An isoleucine sits on a strand of this target, and the starting binder crowds three hydrophobic or aromatic side chains around it. Nearby lie a leucine, two methionines and a pair of arginines, so the site mixes greasy surface with positive charge. The target is the minor capsid protein from Listeriaceae, and the binder is a nanobody, whose CDR2 and CDR3 loops do most of the touching. Every structure and every binding effect described here is computed; none has been measured.

Target sequence: MSLRESFFDAIDAHLNASITMFSELRLSDLDIENQDIIFRFTPSPPGQRYFDRSRLKDFSFQIIVQHESRLTAMNTIEDITESLELSNGELVPDDGSFSLVGCEIYTEPTEIGKTDKNLFMWSAMFQAELSKN
Starting nanobody: EVQLVESGGGLVQAGGFLRLSCELRGSLSSDSGVAWFRQAPGKEREFVAGMEGITVYAEFVKGRFTISRDNAKSTVYLQMSSLKPEDTAIYFCARSPKGESPYFAPFIKYWGRGTQVTVSS

This is the structural model for those sequences.
Amino acid sequence: MSLRESFFDAIDAHLNASITMFSELRLSDLDIENQDIIFRFTPSPPGQRYFDRSRLKDFSFQIIVQHESRLTAMNTIEDITESLELSNGELVPDDGSFSLVGCEIYTEPTEIGKTDKNLFMWSAMFQAELSKN
Amino acid sequence: EVQLVESGGGLVQAGGFLRLSCELRGSLSSDSGVAWFRQAPGKEREFVAGMEGITVYAEFVKGRFTISRDNAKSTVYLQMSSLKPEDTAIYFCARSPKGESPYFAPFIKYWGRGTQVTVSS
């Protein structure tokens, strides 16, 4: 299991334990026809510092929520964002592959617009730092 | 070297239509994200429409604009109809790298120079 997969699994487990969501969190590109909650890894933004640290790993990722109800999309991404402000050790992978240093909001929840299937789309972006074990 | 070349802007009366085109010159993955942004005088650039797996429109569009892409021609279009004076702005073509959102300006790596759209009453 890759470190990226272990990280996603830990995020998924944490969210399911801490909040209620209208669908499963999916590690995927968007499904344009359905209400959905998507996790996807993103590259670091331009100008992001990355220092050589043999055991430290930075992951940037995006959460996208789309739903036919604007209020549901908004409330869901806000609940996710609040749940993912995590400090050292607050995210624990089942396989013990890493220790969380922290996870913080990079971009606050924002309504992007509506899809051509009339779903409201909201996005938030995060940065996490891990220590590999 | 990547360039984005916009065309199709101009002066149009309210209720009219325009088709903006953006040609990609240079080498860039065909699965990269594409978008249109606009900037009115004294305002910040704002998202208009974008696509990467799905198509998303800003709420003010309200069905009046359609983004599309022709990969064979390496061209992105914005079909604009029912134009209003409020749509007056410089329109920018934008591309994001694969895996980055084209819906958010900080992740745009490539900007065109823009094309002026002016809608008179």

Residues are numbered sequentially along each chain. That central isoleucine is the target's I112, met by the binder's F47, V56 and Y103. On the binder's CDR2, E52 pairs with the target's R40 and E59 with its R70, while backbone hydrogen bonds tie T55 to D116 and Y57 to K114. From CDR3, F104 and F107 both reach M125. Each mutant below changes one residue of the working design, meaning the best version so far.

How does the Y103→F mutation, in CDR3, alter the interaction between the binder and the target?

Prediction: it leaves the interaction essentially unaltered, and the working design keeps Y103. The tyrosine rests on the target's I112; the phenylalanine is modelled against L30 and M121 instead. Both rings are aromatic and suit greasy neighbors, and the lost hydroxyl has no hydrogen bond to the target in the model, which probably explains the small effect.

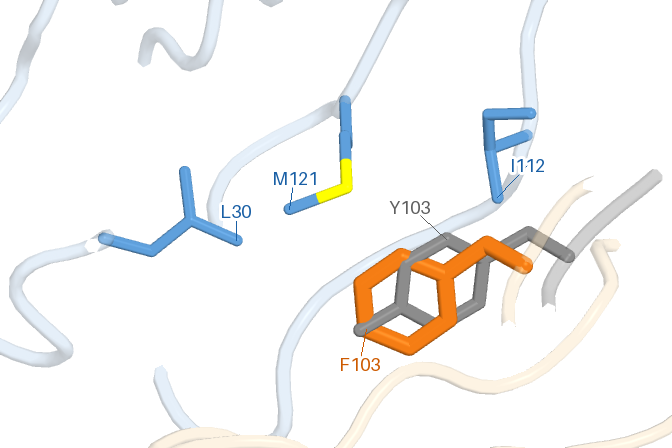
Y103→F in close-up, with the old side chain in gray, the new one in orange and the target's L30, I112 and M121 in blue. Only one of the repeated predictions is pictured each time, with dashes for its possible hydrogen bonds; the text goes by what most predictions agree on, which may be fewer bonds.

Does the F107→N mutant, also in CDR3, bind the target less or more avidly than the working design?

Prediction: less avidly, so F107 stays. The phenylalanine packs against the target's Y106 and M125. The asparagine has no reliably modelled position there. A likely reason is that a small, polar side chain cannot replace the hydrophobic surface of an aromatic ring.

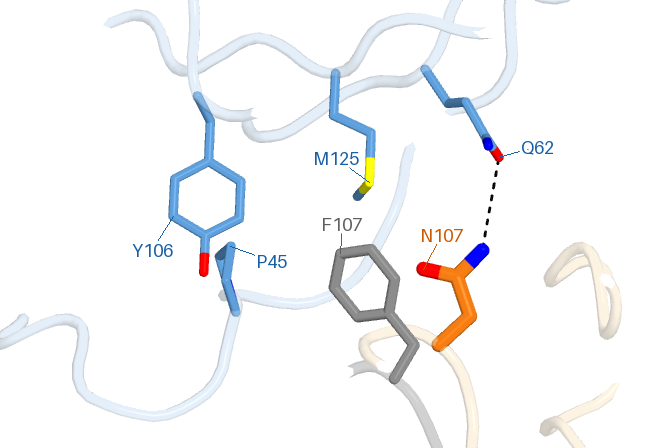
F107→N in close-up, near the target's P45, Q62, Y106 and M125.

What is the effect of S101→Q, a longer polar side chain in CDR3, on binding to the target?

Prediction: neutral, and S101 is retained. The serine only grazes the target's R40, Q62 and M125, whereas the glutamine lies against R40. Around it, the binder's G99 gains a backbone hydrogen bond to R40 and F107 reaches Q62, but E52 loses its salt bridge with R40, I54 leaves M121 and V56 leaves I112. Perhaps these gains and losses roughly cancel.

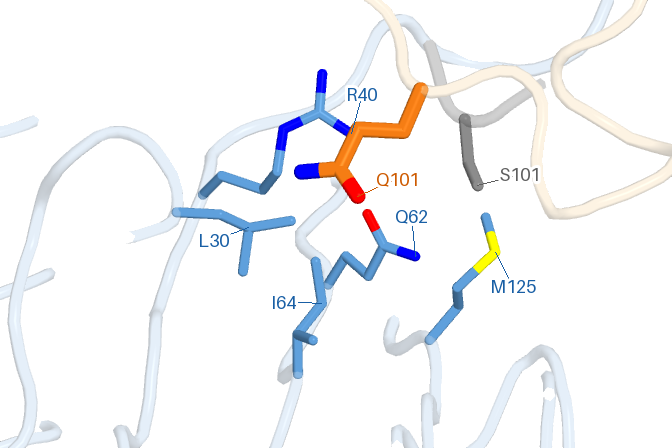
S101→Q in close-up, near the target's L30, R40, Q62, I64 and M125.

Is the binding of the binder to the target lower or higher after G53→Y, which puts a large aromatic side chain in CDR2?

Prediction: lower, so the glycine remains. G53 makes no steady contact with the target here, and Y53 cannot be placed with confidence. The contacts alone don't settle the cause, though the added bulk may be hard to fit in this part of the loop.

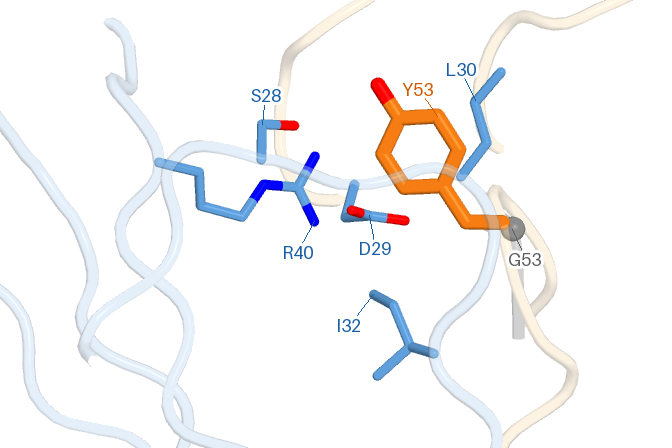
G53→Y in close-up, near the target's S28, D29, L30, I32 and R40.

Does S101→T, a much smaller change at a position already seen, leave the binder binding the target better or worse than the working design?

Prediction: better, by a large margin. T101 joins the working design and is carried forward. Its own contacts look the same as the serine's, a light touch on the target's R40, Q62 and M125, while the binder's Y103 now also reaches L30. Threonine adds one methyl group and keeps the hydroxyl, which may suit this mixed surface, but the listed contacts don't account for so large a gain.

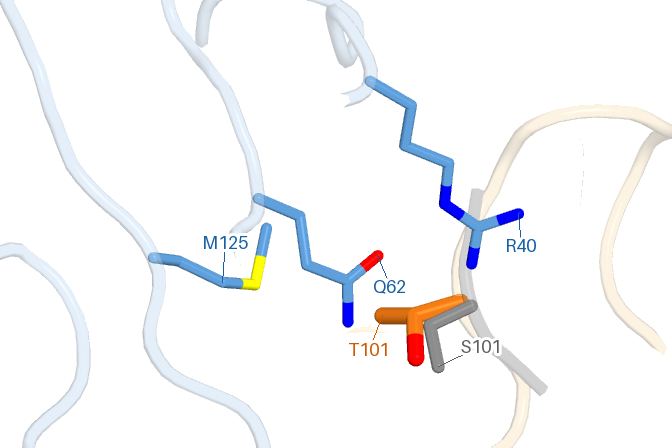
S101→T in close-up, near the target's R40, Q62 and M125.

True or false: A58→G, which strips the side chain from a CDR2 residue, strengthens binding to the target.

Prediction: false; binding gets weaker, and A58 stays. Both residues only brush the target's I112 and G113, so the contacts do not explain the loss. Glycine does make a backbone more flexible, and that may loosen the loop.

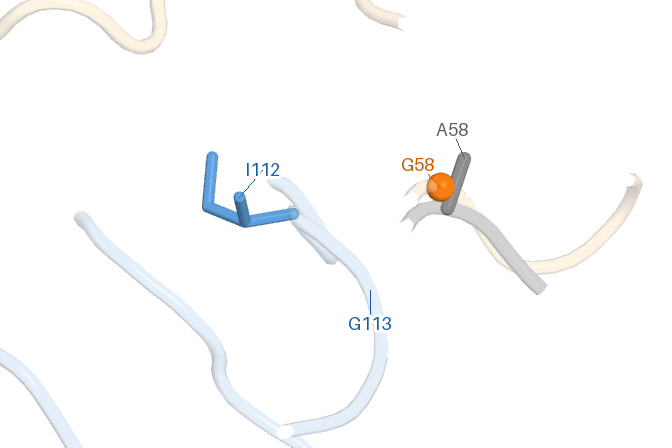
A58→G in close-up, near the target's I112 and G113.

How does Y57→P, in the same CDR2 loop, alter the interaction between the binder and the target?

Prediction: the interaction is strongly diminished, and Y57 is kept. In the working design, the backbone of Y57 shares a hydrogen bond with the backbone of the target's K114. P57 has no confident placement. Proline lacks the backbone N–H of other residues and restricts the chain's shape, so it probably disturbs this pairing.

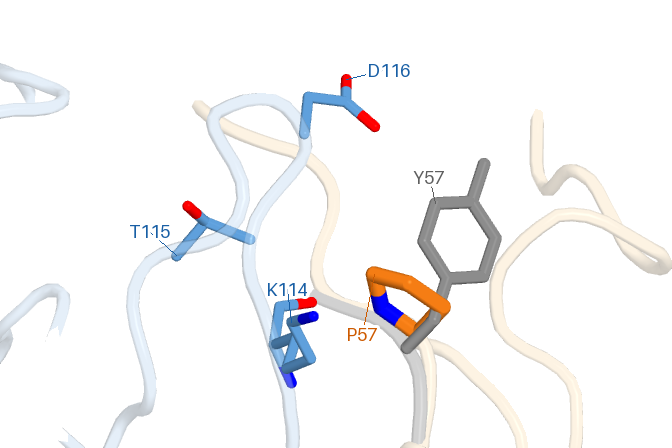
Y57→P laid onto the earlier design's pose, near the target's K114, T115 and D116.

Does the Y103→R mutant, with a positive charge in place of an aromatic ring in CDR3, bind the target less or more avidly than the working design?

Prediction: far less avidly, so Y103 remains. The tyrosine now packs on the target's L30, I112 and M121, all hydrophobic. The arginine has no dependable modelled position. Burying its charge among such neighbors would likely be costly, whereas the uncharged ring of F103 is tolerated.

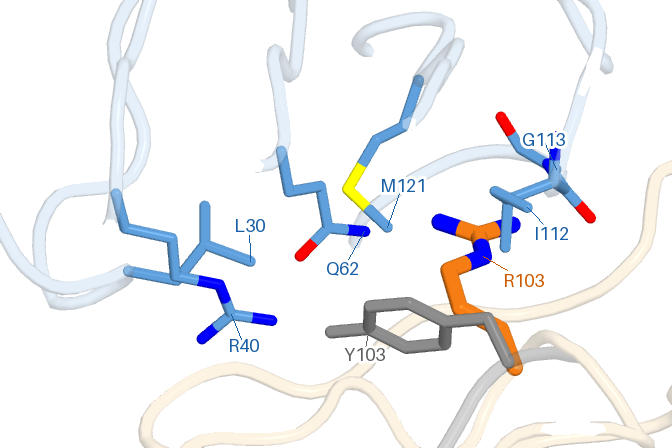
Y103→R laid onto the earlier design's pose, near the target's L30, R40, Q62, I112, G113 and M121.

What is the effect of V56→A, a trimmed side chain in the middle of CDR2, on binding to the target?

Prediction: negative, and strongly so; the valine stays. V56 packs on the target's I112, G113 and M121, while A56 is not placed with confidence. Alanine is hydrophobic too, but it is smaller and probably fills less of the space between these residues.

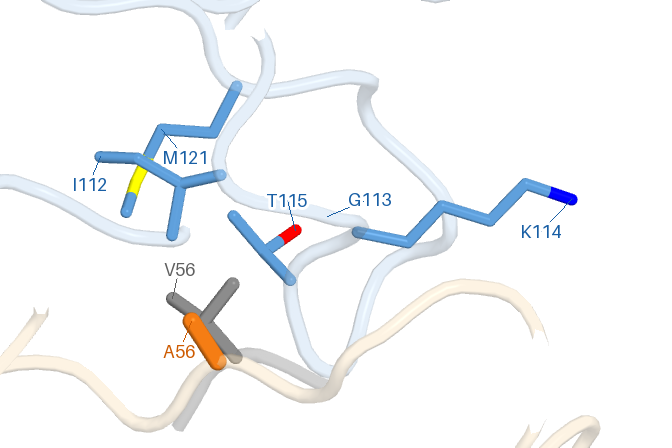
V56→A in close-up, near the target's I112, G113, K114, T115 and M121.

Is binding lower or higher after V56→I, which enlarges the same side chain instead?

Prediction: much lower, so V56 is again retained. The isoleucine still packs on the target's I112 and M121, but trades G113 for T115, and the binder's F104 loses its contact with T107. The extra carbon may push neighboring parts out of place, which would mean that this spot is sensitive to size in both directions.

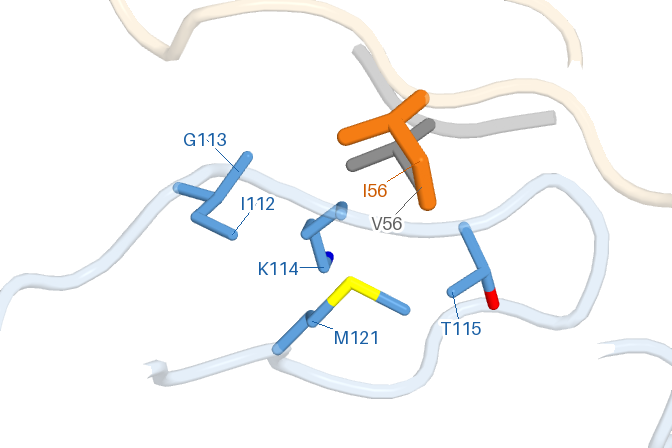
V56→I in close-up, near the target's I112, G113, K114, T115 and M121.

Does Y57→L, which swaps the CDR2 tyrosine for a smaller hydrophobic residue, leave the binder binding the target better or worse than the working design?

Prediction: neither; binding looks about equal, and Y57 is kept. L57 preserves the backbone hydrogen bond with the target's K114. Since that bond does not depend on the tyrosine ring, this may be why the swap costs so little.

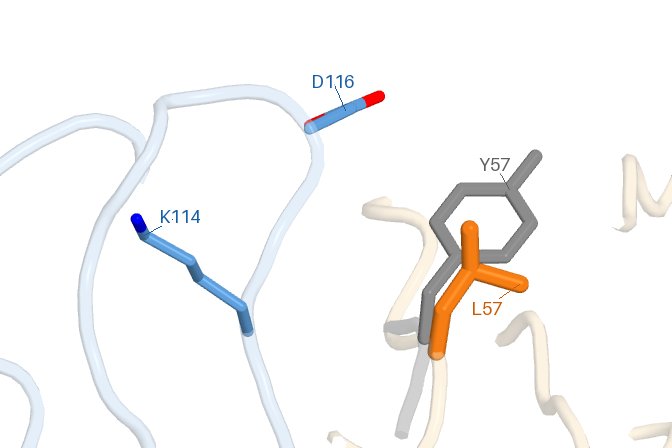
Y57→L in close-up, near the target's K114 and D116.

True or false: F104→H, which gives a CDR3 aromatic residue a more polar ring, strengthens binding to the target.

Prediction: true, binding improves, and H104 enters the working design alongside T101. The phenylalanine packs on the target's T107, T110, I112, S123 and M125. The histidine keeps T107, S123 and M125 and adds a hydrogen bond to S123. A ring that can both pack and hydrogen-bond plausibly suits a patch containing threonines and a serine.

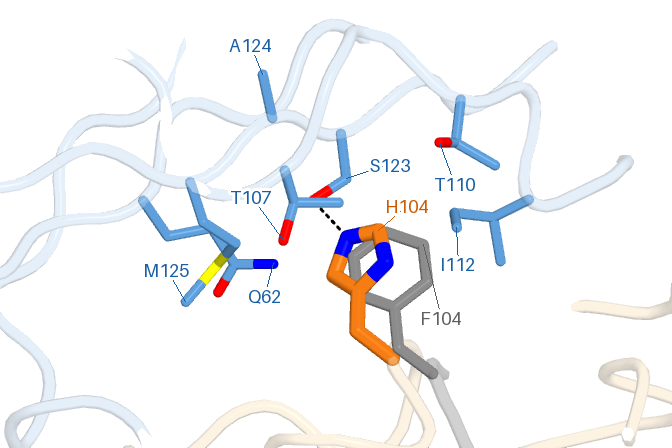
F104→H in close-up, near the target's Q62, T107, T110, I112, S123, A124 and M125.

How does T101→G, which removes the CDR3 threonine's side chain, alter the interaction between the binder and the target?

Prediction: the interaction is greatly diminished, so T101 stays. In the current model, T101 hydrogen-bonds to the target's Q62 and packs on M125; G101 merely skims R40. Losing the side chain that packs on M125 is a likely part of the cost, and glycine's flexibility may add to it.

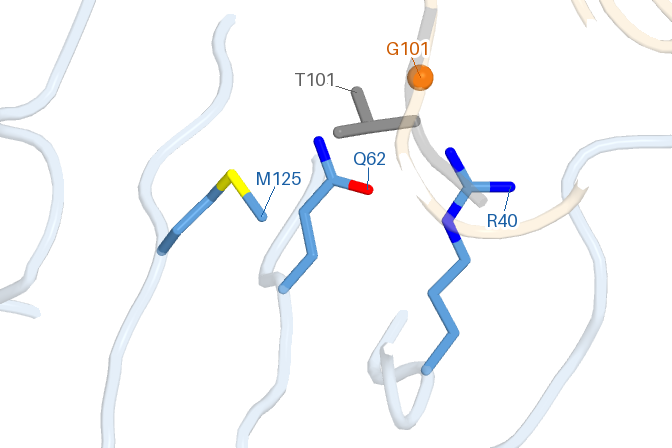
T101→G in close-up, near the target's R40, Q62 and M125.

Does the A58→L mutant, with a larger hydrophobic side chain in CDR2, bind the target less or more avidly than the working design?

Prediction: more avidly, and L58 is carried forward with T101 and H104. L58 itself still only brushes the target's I112 and G113. The changes appear around it: the binder's I54 reaches E33 and K62 lies against K114 and D116, while T55 gives up packing on D116. The benefit may therefore be indirect, with the larger side chain helping to settle the loop.

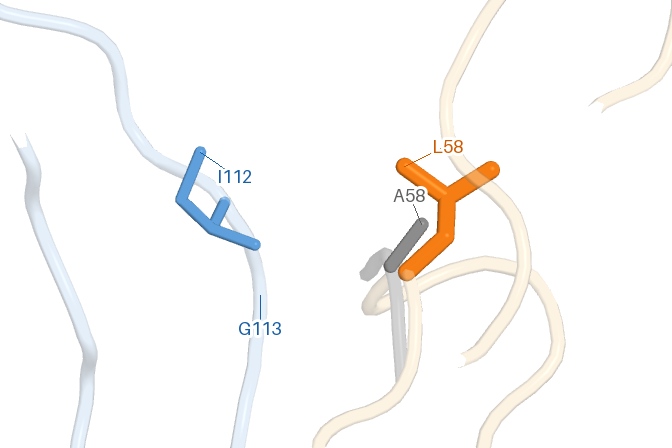
A58→L in close-up, near the target's I112 and G113.

What is the effect of G53→Y, tried again in the changed CDR2 setting, on binding to the target?

Prediction: negative, by a large margin, and G53 remains. The glycine's backbone now shares a hydrogen bond with the backbone of the target's L30, while Y53 has no confident position. The bulky ring probably interferes with this close approach.

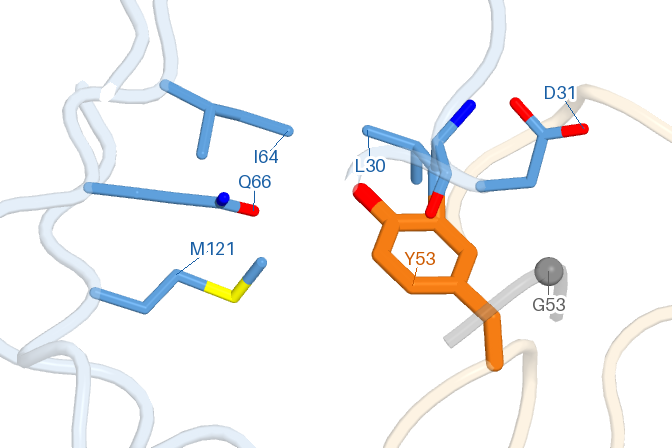
G53→Y in close-up, near the target's L30, D31, I64, Q66 and M121.

Is the binding of the binder to the target lower or higher after Y57→D, which places a negative charge in CDR2?

Prediction: much lower, and Y57 stays. The tyrosine's backbone hydrogen bond with the target's K114 is no longer modelled with confidence once aspartate is there. Neutral L57 keeps that bond, so the new charge is a plausible culprit, even with a lysine close by.

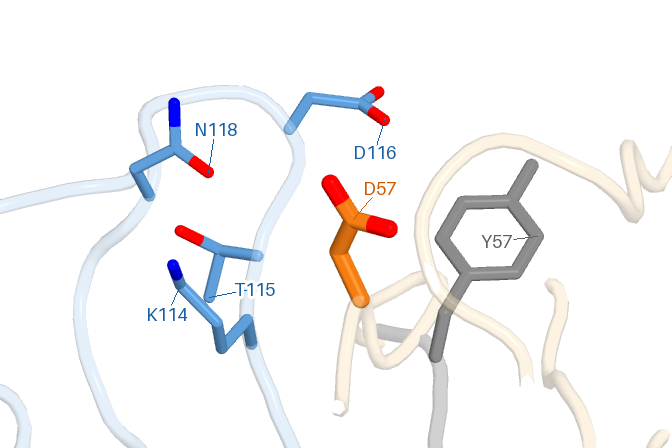
Y57→D laid onto the earlier design's pose, near the target's K114, T115, D116 and N118.

The overall best design therefore combines S101→T, F104→H and A58→L, and it is predicted to bind far better than the starting nanobody.

Final nanobody: EVQLVESGGGLVQAGGFLRLSCELRGSLSSDSGVAWFRQAPGKEREFVAGMEGITVYLEFVKGRFTISRDNAKSTVYLQMSSLKPEDTAIYFCARSPKGETPYHAPFIKYWGRGTQVTVSS

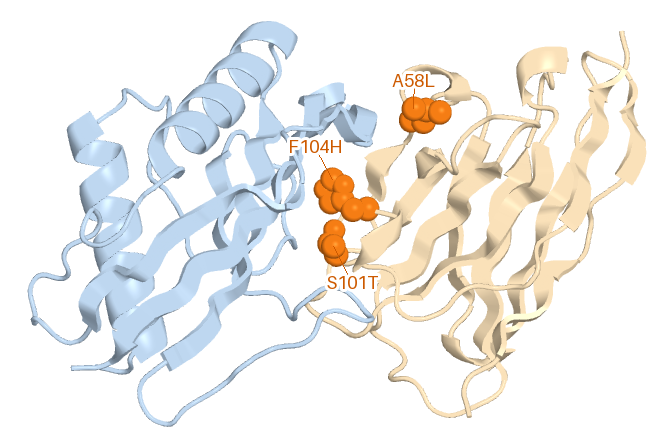
The whole final complex, with the target in pale blue, the binder in pale orange and the side chains that differ from the start as orange spheres.

What does this target want from a binder? Around its L30, I112 and M121, the predictions favor a neutral aromatic residue at 103, tyrosine or phenylalanine but not arginine, and exactly valine at 56, since both the smaller alanine and the larger isoleucine fare far worse. At 107, the phenylalanine beside Y106 and M125 is favored over asparagine. At 104, histidine is preferred to phenylalanine, perhaps because it can pack and also hydrogen-bond to S123.

Position 101 favors threonine, near Q62 and M125; serine and glutamine rank level with each other in the starting design, and glycine is best avoided. In CDR2, the backbone matters at least as much as the side chains. Residue 57 should preserve its pairing with K114, which tyrosine and leucine do, while proline and aspartate are disfavored. Position 53 should stay a glycine rather than take on a tyrosine. Position 58 favors leucine over alanine and alanine over glycine, though its direct contacts don't show why.

Finally, the model keeps the binder's E52 with R40 and E59 with R70, sensible pairings of opposite charge, although E59 also sits near the target's E111. No mutant tests either glutamate, so their value remains an inference.